# Side-chain replacements in a minibinder against 1-deoxy-D-xylulose-5-phosphate reductoisomerase

Target, from bacterial 1-deoxy-D-xylulose-5-phosphate reductoisomerase: MKKIAILGSTGSIGKSTLKIIKQNPDLYDVVAIGANTNIDDLEKQANEFNPKIIAVFDENKAKDLKKRLSNHPEIKVVSSIDGLIEIATLGEIDLVMVAMQGSIALKPTIEAIKAKKVIGLANKEVLVAAGDLINKLKKEYKACIVPVDSEHSAIFQ

Starting binder, 67 residues: MSLRTFLAEVASQDTDEEVIEYLDASNDVMIIEGYSRAERRRAIAEARKVFRDNPRVNRRLDRLERR

Computed backbone of the complex, before any changes:
């Protein structure tokens, strides 16, 4: 059983990841999900997957989500960059899927490397923009980073 | 992920343990991203070519191929 955190669970890649996790309940358990602002989707995902913790970068949206999830007091709602880092480094997490776009994902990815997580890195921009730093940290902490892209068909070329 | 990227990453690992960890991790990520069993088995077959003389890595590849 692999325990998974998804940074960017409400985007297209994150939703696809959740669909596959649901189809493989004996293999994968989603413990943590996070998004920038989309608490409508996070609420639906909370009800469907019952994660332990949800990170919402936008602090006001995080407050709103916490109110919406009053029927799930067991689910912790955290906010800001610290919340994204918390779900990326949680001790029981085996694999972090980084599906968020933009620079918001860089610091949580760095902290996941330092925490020696297996990282599925679906945000190519992090690799392109900070590749030398990420390679240095990967070697230093012996982190395992698997690049993921929309060129899924390219594995056959 | 392209086969070239996959093979470059797995071949860049310093120890058998690191290779095995990457193979396990990449198999999980491929499953989660919706790669078919045939696609994953193709990646395994290419990894076997890189590690043909390494029984420890090949035992792991055998396990992964069955998933």
């Amino acid at each position: 059983m692999k325990k998974i955190a998804i940074l960017g669970s409400t985007g297209s890649i994150g939703k696809s990841t959740l669909k596959i996790i649901k189809q493989n309940p004996d293999l994968y358990d989603v413990v943590a999900i996070g998004a920038n602002t989309n608490i409508d989707d996070l609420e639906k995902q909370a009800n469907e997957f019952n994660p332990k913790i949800i990170a919402v970068f936008d602090e006001n949206k995080a407050k709103d989500l916490k109110k919406r999830l009053s029927n799930h007091p067991e689910i912790k709602v955290v906010s800001s960059i610290d919340g994204l880092i918390e779900i990326a480094t949680l001790g029981e997490i085996d694999l972090v899927m980084v599906a968020m776009q933009g620079s918001i994902a860089l610091k949580p990815t760095i902290e996941a490397i330092k925490a020696k997580k297996v990282i599925g890195l679906a945000n190519k921009e992090v690799l392109v923009a900070a590749g030398d730093l990420i390679n240095k940290l990967k070697k230093e902490y012996k982190a395992c980073i698997v690049p993921v892209d929309s060129e899924h068909s390219a594995i056959f070329q | 992920m392209s086969l070239r990227t996959f093979l470059a990453e797995v071949a860049s690992q310093d120890t058998d343990e690191e290779v095995i960890e990457y193979l396990d991790a990449s198999n999980d990520v491929m499953i989660i991203e919706g790669y078919s069993r045939a696609e994953r088995r193709r990646a395994i077959a290419e990894a076997r070519k890189v590690f043909r003389d390494n029984p420890r890595v090949n035992r792991r590849l055998d396990r992964l191929e069955r998933r």

The site centers on target strand residues including Val118, Cys144 and Val146, with Thr17 and Tyr28 on one side and a loop bearing Ile155 and Phe156 nearby. The binder engages it mainly through its second helix. All structures and binding outcomes here are computed, not measured. Each trial makes one replacement in the parent, the best design up to that point.

## Trial 1: Y35Q

Binder Tyr35, in a loop, rests against target His152 and Ile155. Y35Q is predicted to be strongly destabilizing for binding. No reliable bound arrangement emerges, possibly because glutamine lacks the ring's broad packing surface.

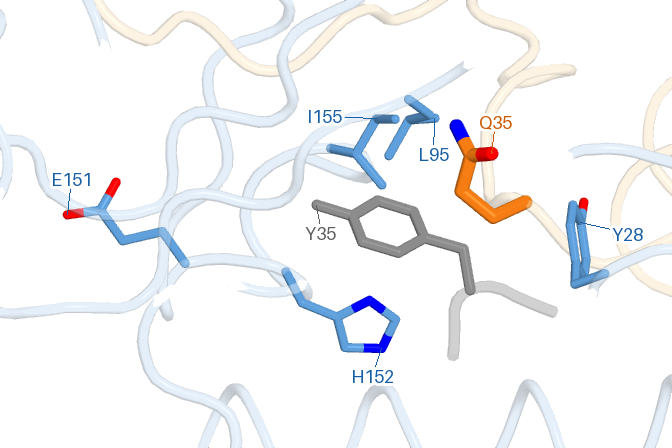
Y35Q overlaid on the parent's pose near target His152 and Ile155, with the old side chain gray, the new one orange and target residues blue. In every panel, a dashed line is a polar contact in that particular model; a bond that most other predictions lack is treated as absent in the text.

## Trial 2: L3F

Binder Leu3, in the first helix, grazes target Ile155. The computed effect of L3F is essentially null. The ring reaches target Phe156, but contacts from binder Tyr22 to target Cys144 and binder Val29 to target Val148 lapse, perhaps offsetting it. The parent is kept.

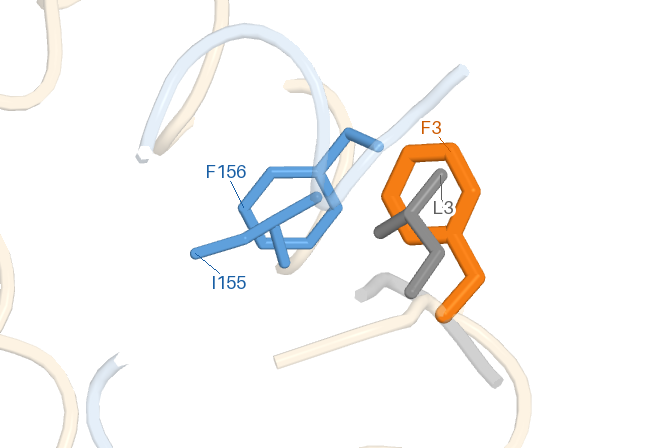
L3F beside target Ile155 and Phe156.

## Trial 3: R67Q

The binder's terminal Arg67 only brushes target Leu27 and Tyr28. R67Q is modelled as binding-neutral and is not adopted. Glutamine makes no persistent contact, suggesting that this end contributes little.

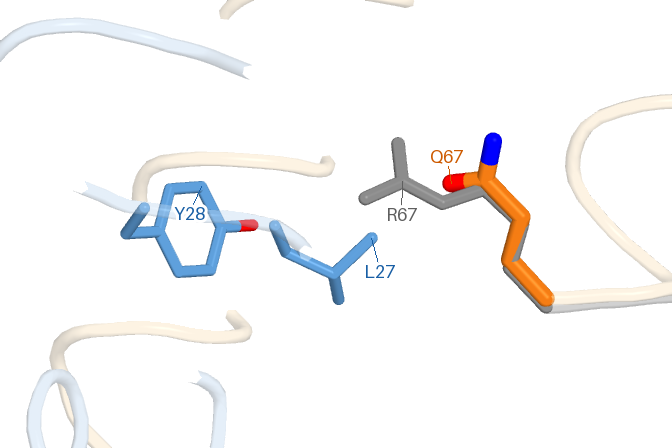
R67Q near target Leu27 and Tyr28.

## Trial 4: E21R

Binder Glu21, in the second helix, lies against target Cys144. With E21R in place, predicted binding is stronger than for the parent, and the variant becomes the new parent.

Arginine keeps that contact and hydrogen-bonds to the backbone of target Lys116 and Lys142, although binder Val29 and Glu33 lose packing on target Val148 and Met97, respectively. Arginine suits backbone carbonyls, but the benefit may also come from removing a carboxylate from their vicinity.

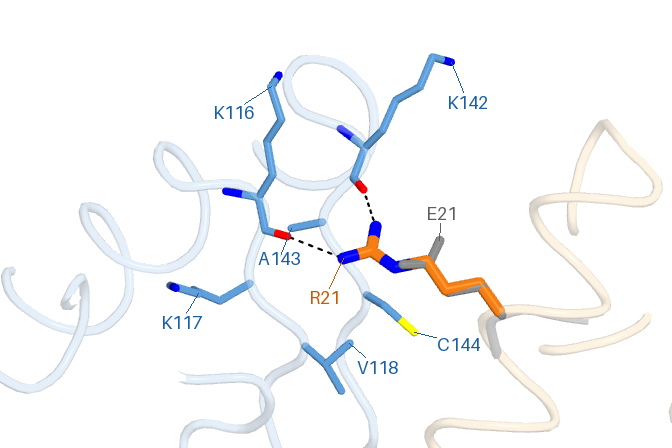
E21R among target Lys116, Lys142 and Cys144.

## Trial 5: A25E

Binder Ala25, in the second helix, lightly touches target Val118, Cys144 and Val146. A25E is predicted to destabilize binding. Glutamate forms a salt bridge with target Lys2 and packs against Val118 and Cys144, while binder Arg21 loses its contacts with target Lys116 and Cys144. A larger, charged group probably fits this nonpolar patch poorly.

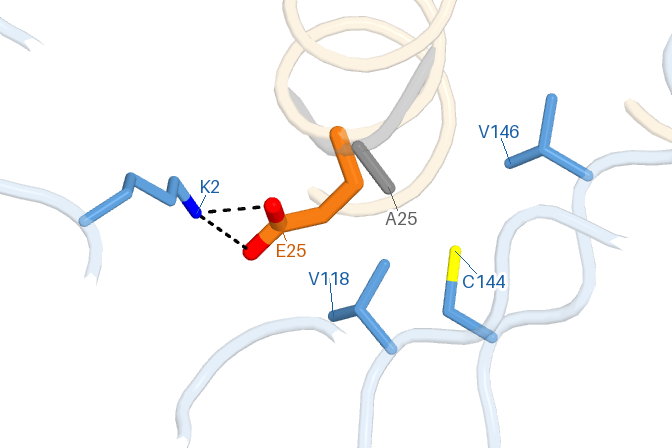
A25E with target Lys2, Val118, Cys144 and Val146.

## Trial 6: R21L

Binder Arg21 bonds to the backbone of target Lys116 and Lys142 and touches Cys144. The modelled effect of R21L is negligible, so arginine stays.

Leucine retains only the Cys144 contact. Elsewhere, a salt bridge from binder Asp14 to target Lys139 appears, while binder Glu9 and Glu33 lose their links to target Lys138 and Thr17. The backbone bonds thus seem dispensable, and losing glutamate may be what matters most at position 21.

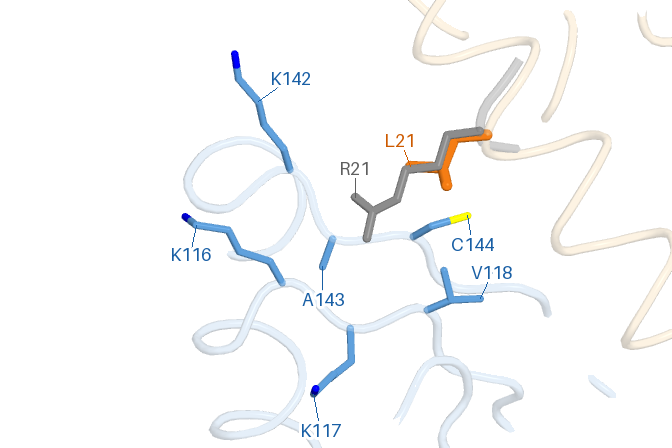
R21L near target Lys116, Lys142 and Cys144.

## Trial 7: Y22L

Binder Tyr22, in the second helix, covers target Cys144 and Val146. Y22L is a predicted loss for binding. Leucine reaches only Cys144, binder Met1 and Ser26 also leave target Val146, and binder Glu33 loses its bond to target Thr17. The ring plausibly supports the packing around it.

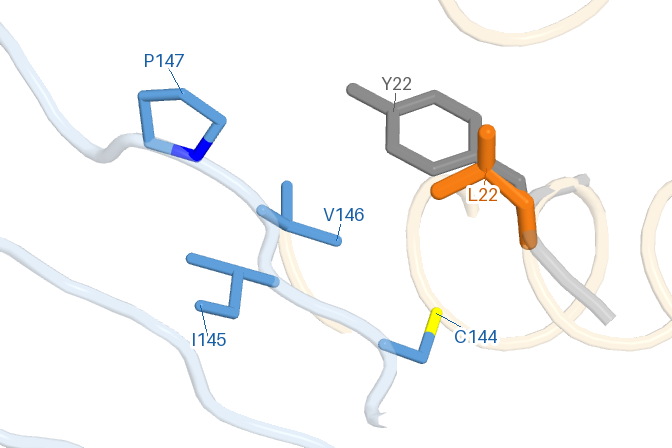
Y22L over target Cys144 and Val146.

## Trial 8: Y35I

In the current parent, binder Tyr35 contacts target Ile155 and Phe156. With Y35I, binding is expected to be much weaker, and the complex cannot be placed with confidence. Since both glutamine and isoleucine fare badly, the position probably needs tyrosine's shape or reach, beyond simple hydrophobicity.

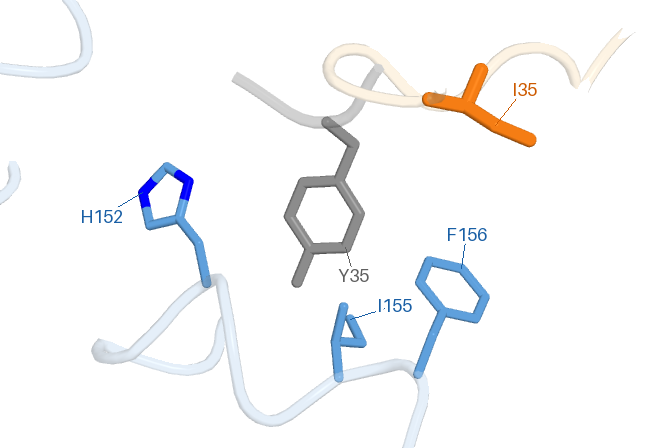
Y35I overlaid on the parent's pose near target His152, Ile155 and Phe156.

## Trial 9: I31W

Binder Ile31, in the second helix, leans on target Tyr28. I31W is computed to be destabilizing. Tryptophan touches target Asn24, Leu27 and Tyr28 and hydrogen-bonds to Asn24, but the bond from binder Glu33 to target Thr17 disappears. Its bulk may shift the helix, though the contacts do not settle the cause.

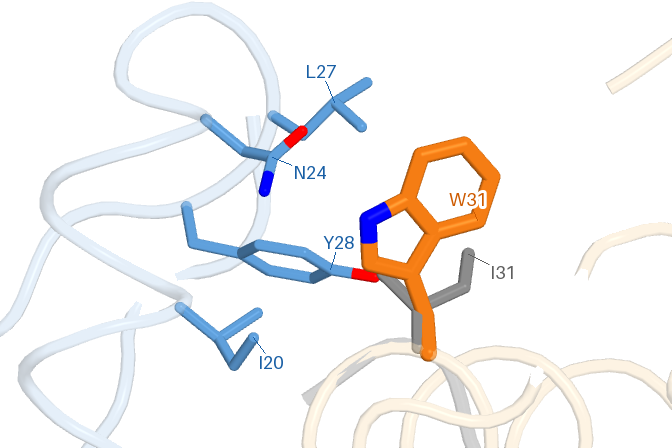
I31W beside target Asn24, Leu27 and Tyr28.

## Trial 10: D28H

Binder Asp28, in the second helix, forms a salt bridge with target Lys2 and both packs against and hydrogen-bonds to Tyr28. The predicted effect of D28H is unfavorable. Histidine still touches both residues and keeps the hydrogen bond, and binder Ile32 gains contact with target Met97. The missing salt bridge is the likely cost.

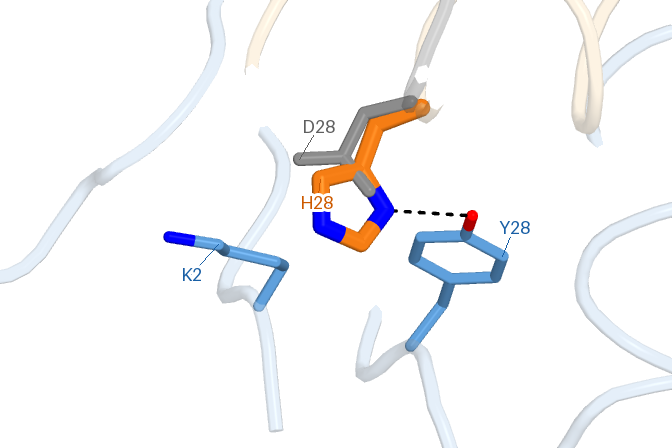
D28H with target Lys2 and Tyr28.

## Trial 11: G34K

Binder Gly34, in the loop after the second helix, makes glancing contact with target Ile20. G34K is a large predicted loss, leaving no dependable docked structure. The turn may require glycine's backbone freedom, or there may be no room for lysine.

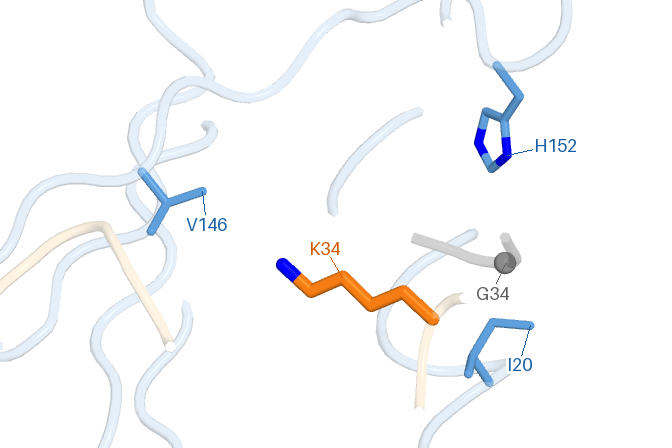
G34K overlaid on the parent's pose near target Ile20, Val146 and His152.

## Trial 12: D28A

Binder Asp28 links target Lys2 and Tyr28 through its salt bridge and hydrogen bond. With D28A, modelled binding is far weaker than for the parent. Alanine merely touches Lys2. Histidine, which keeps the Tyr28 contacts, costs less, suggesting that both target partners matter.

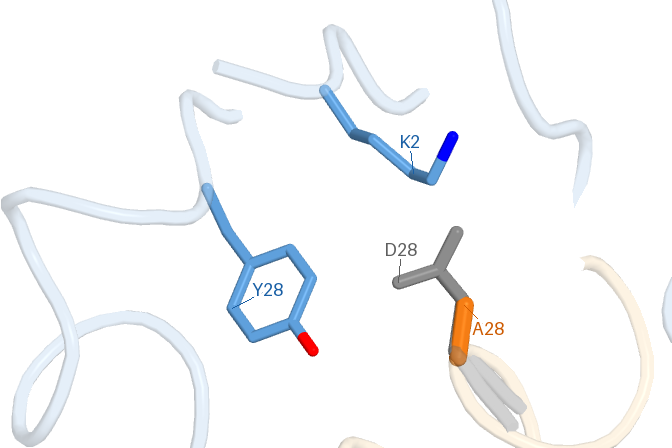
D28A with target Lys2 and Tyr28.

## Trial 13: I32A

Binder Ile32, in the second helix, nestles among target Ile4, Thr17 and Tyr28. I32A is predicted to be severely destabilizing. No trustworthy binding arrangement is found, probably because a methyl group cannot fill this largely nonpolar recess.

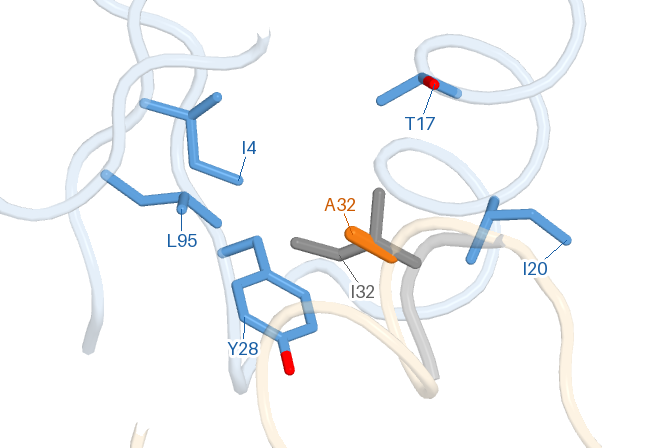
I32A among target Ile4, Thr17, Ile20, Tyr28 and Leu95.

## Trial 14: A25D

Binder Ala25 sits just over target Val118, Cys144 and Val146. The computed effect of A25D is strongly unfavorable, and the binder's placement becomes uncertain. Both acids appear unsuited to this patch. The shorter aspartate may fare worse because it cannot carry its charge out to target Lys2 as glutamate does.

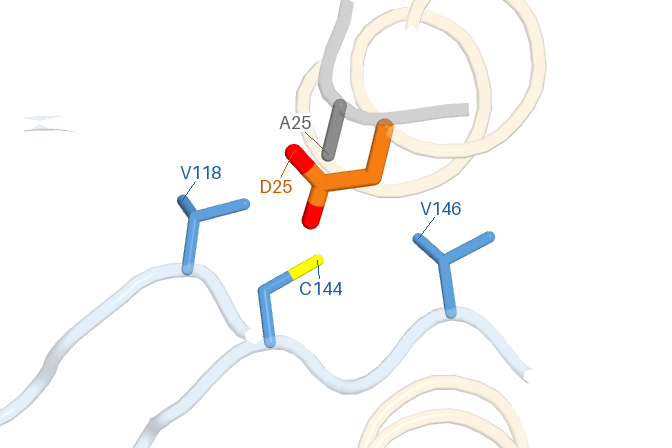
A25D overlaid on the parent's pose at target Val118, Cys144 and Val146.

## Trial 15: E33L

Binder Glu33, at the end of the second helix, hydrogen-bonds to target Thr17 and contacts Val148. E33L is a predicted gain for binding and becomes the parent, with Arg21 retained.

Leucine gives up the hydrogen bond and keeps the Val148 contact. Binder Ser2 now bonds to target Asp149 through both backbone and side chain, and binder Thr5 meets target Pro147. Leucine probably suits the nonpolar surroundings better than a partly buried charge, and may let the binder's N-terminus settle.

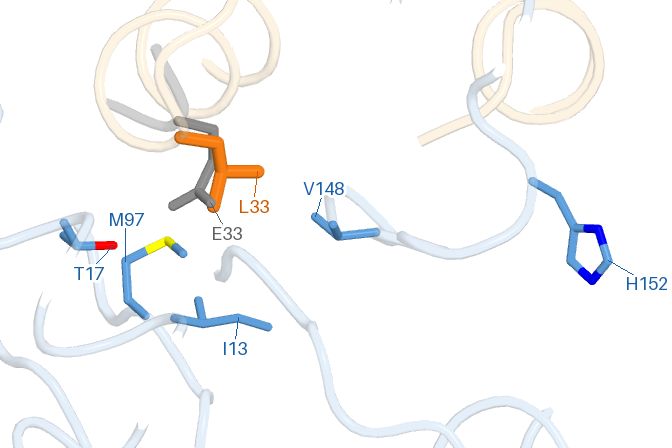
E33L near target Ile13, Thr17, Met97 and Val148.

## Trial 16: Q13E

Binder Gln13, in the loop after the first helix, has no lasting target contact. With Q13E, predicted binding is much weaker than for the parent. Glutamate only skims target Lys139, while binder Met1 leaves target Val146 and binder Ser2 loses both bonds to target Asp149. Local contacts do not explain this, though added charge beside the binder's acidic residues could disturb the loop.

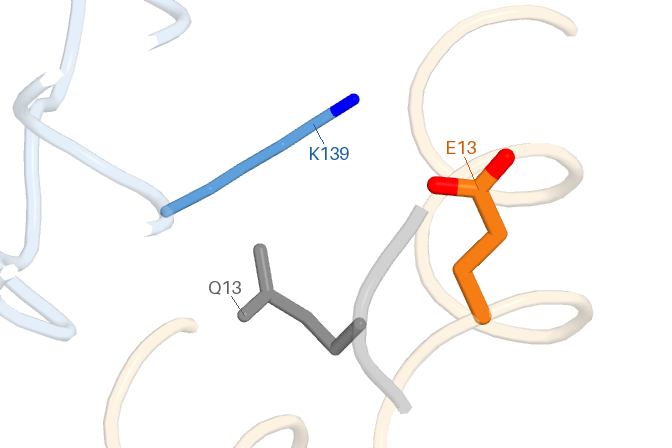
Q13E near target Lys139, with the parent overlaid on the variant's pose.

## Trial 17: S12A

Binder Ser12, in the first helix, has marginal contact with target Lys139. S12A is computed to be neutral, and the parent stands. Alanine makes the same faint contact, so the hydroxyl appears unimportant.

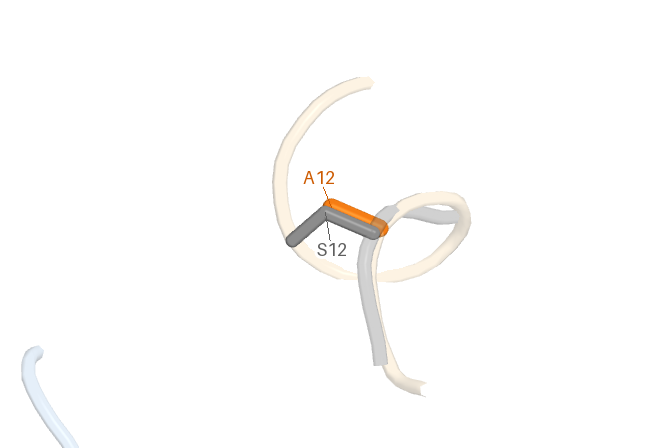
S12A, with no target residue close enough to be drawn.

## Final design: E21R/E33L

The best design carries E21R/E33L: MSLRTFLAEVASQDTDEEVIRYLDASNDVMIILGYSRAERRRAIAEARKVFRDNPRVNRRLDRLERR

Its interface is modelled with confidence, and it is predicted to bind far better than the starting binder.

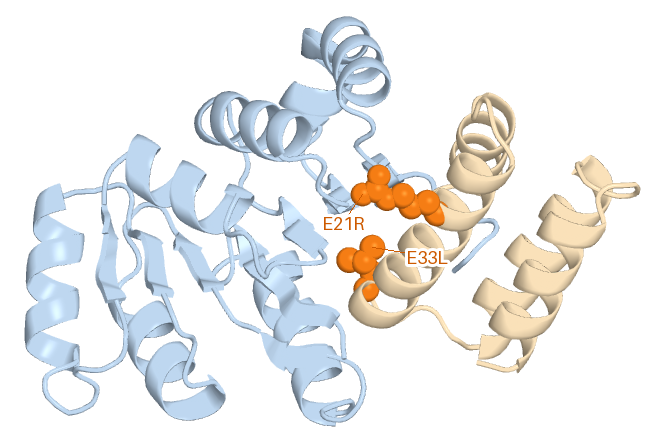
The final complex, with the target pale blue, the binder pale orange and the side chains changed by E21R/E33L as orange spheres.

## What the target wants from a binder

The predictions favor a largely nonpolar second helix. Binder Ile32 fills the recess by target Ile4, Thr17 and Tyr28, Leu33 meets target Val148, and Tyr22 spans target Cys144 and Val146. In the following loop, they favor glycine at binder position 34 and tyrosine at 35, against target Phe156.

At the edges, the models prefer binder Asp28, paired with target Lys2 and Tyr28, and arginine or leucine over glutamate at binder position 21. The final model also ties the binder's N-terminus to target Asp149, and binder Glu9 and Asp14 to target Lys138 and Lys139, though no trial isolates these links. Binder positions 3, 12 and 67 tolerate the replacements tried.

The predictions argue against acids at binder positions 13, 21, 25 and 33, smaller side chains at 22, 32 and 35, lysine at 34 and tryptophan at 31. Added contacts alone do not ensure better predicted binding, as A25E and I31W show.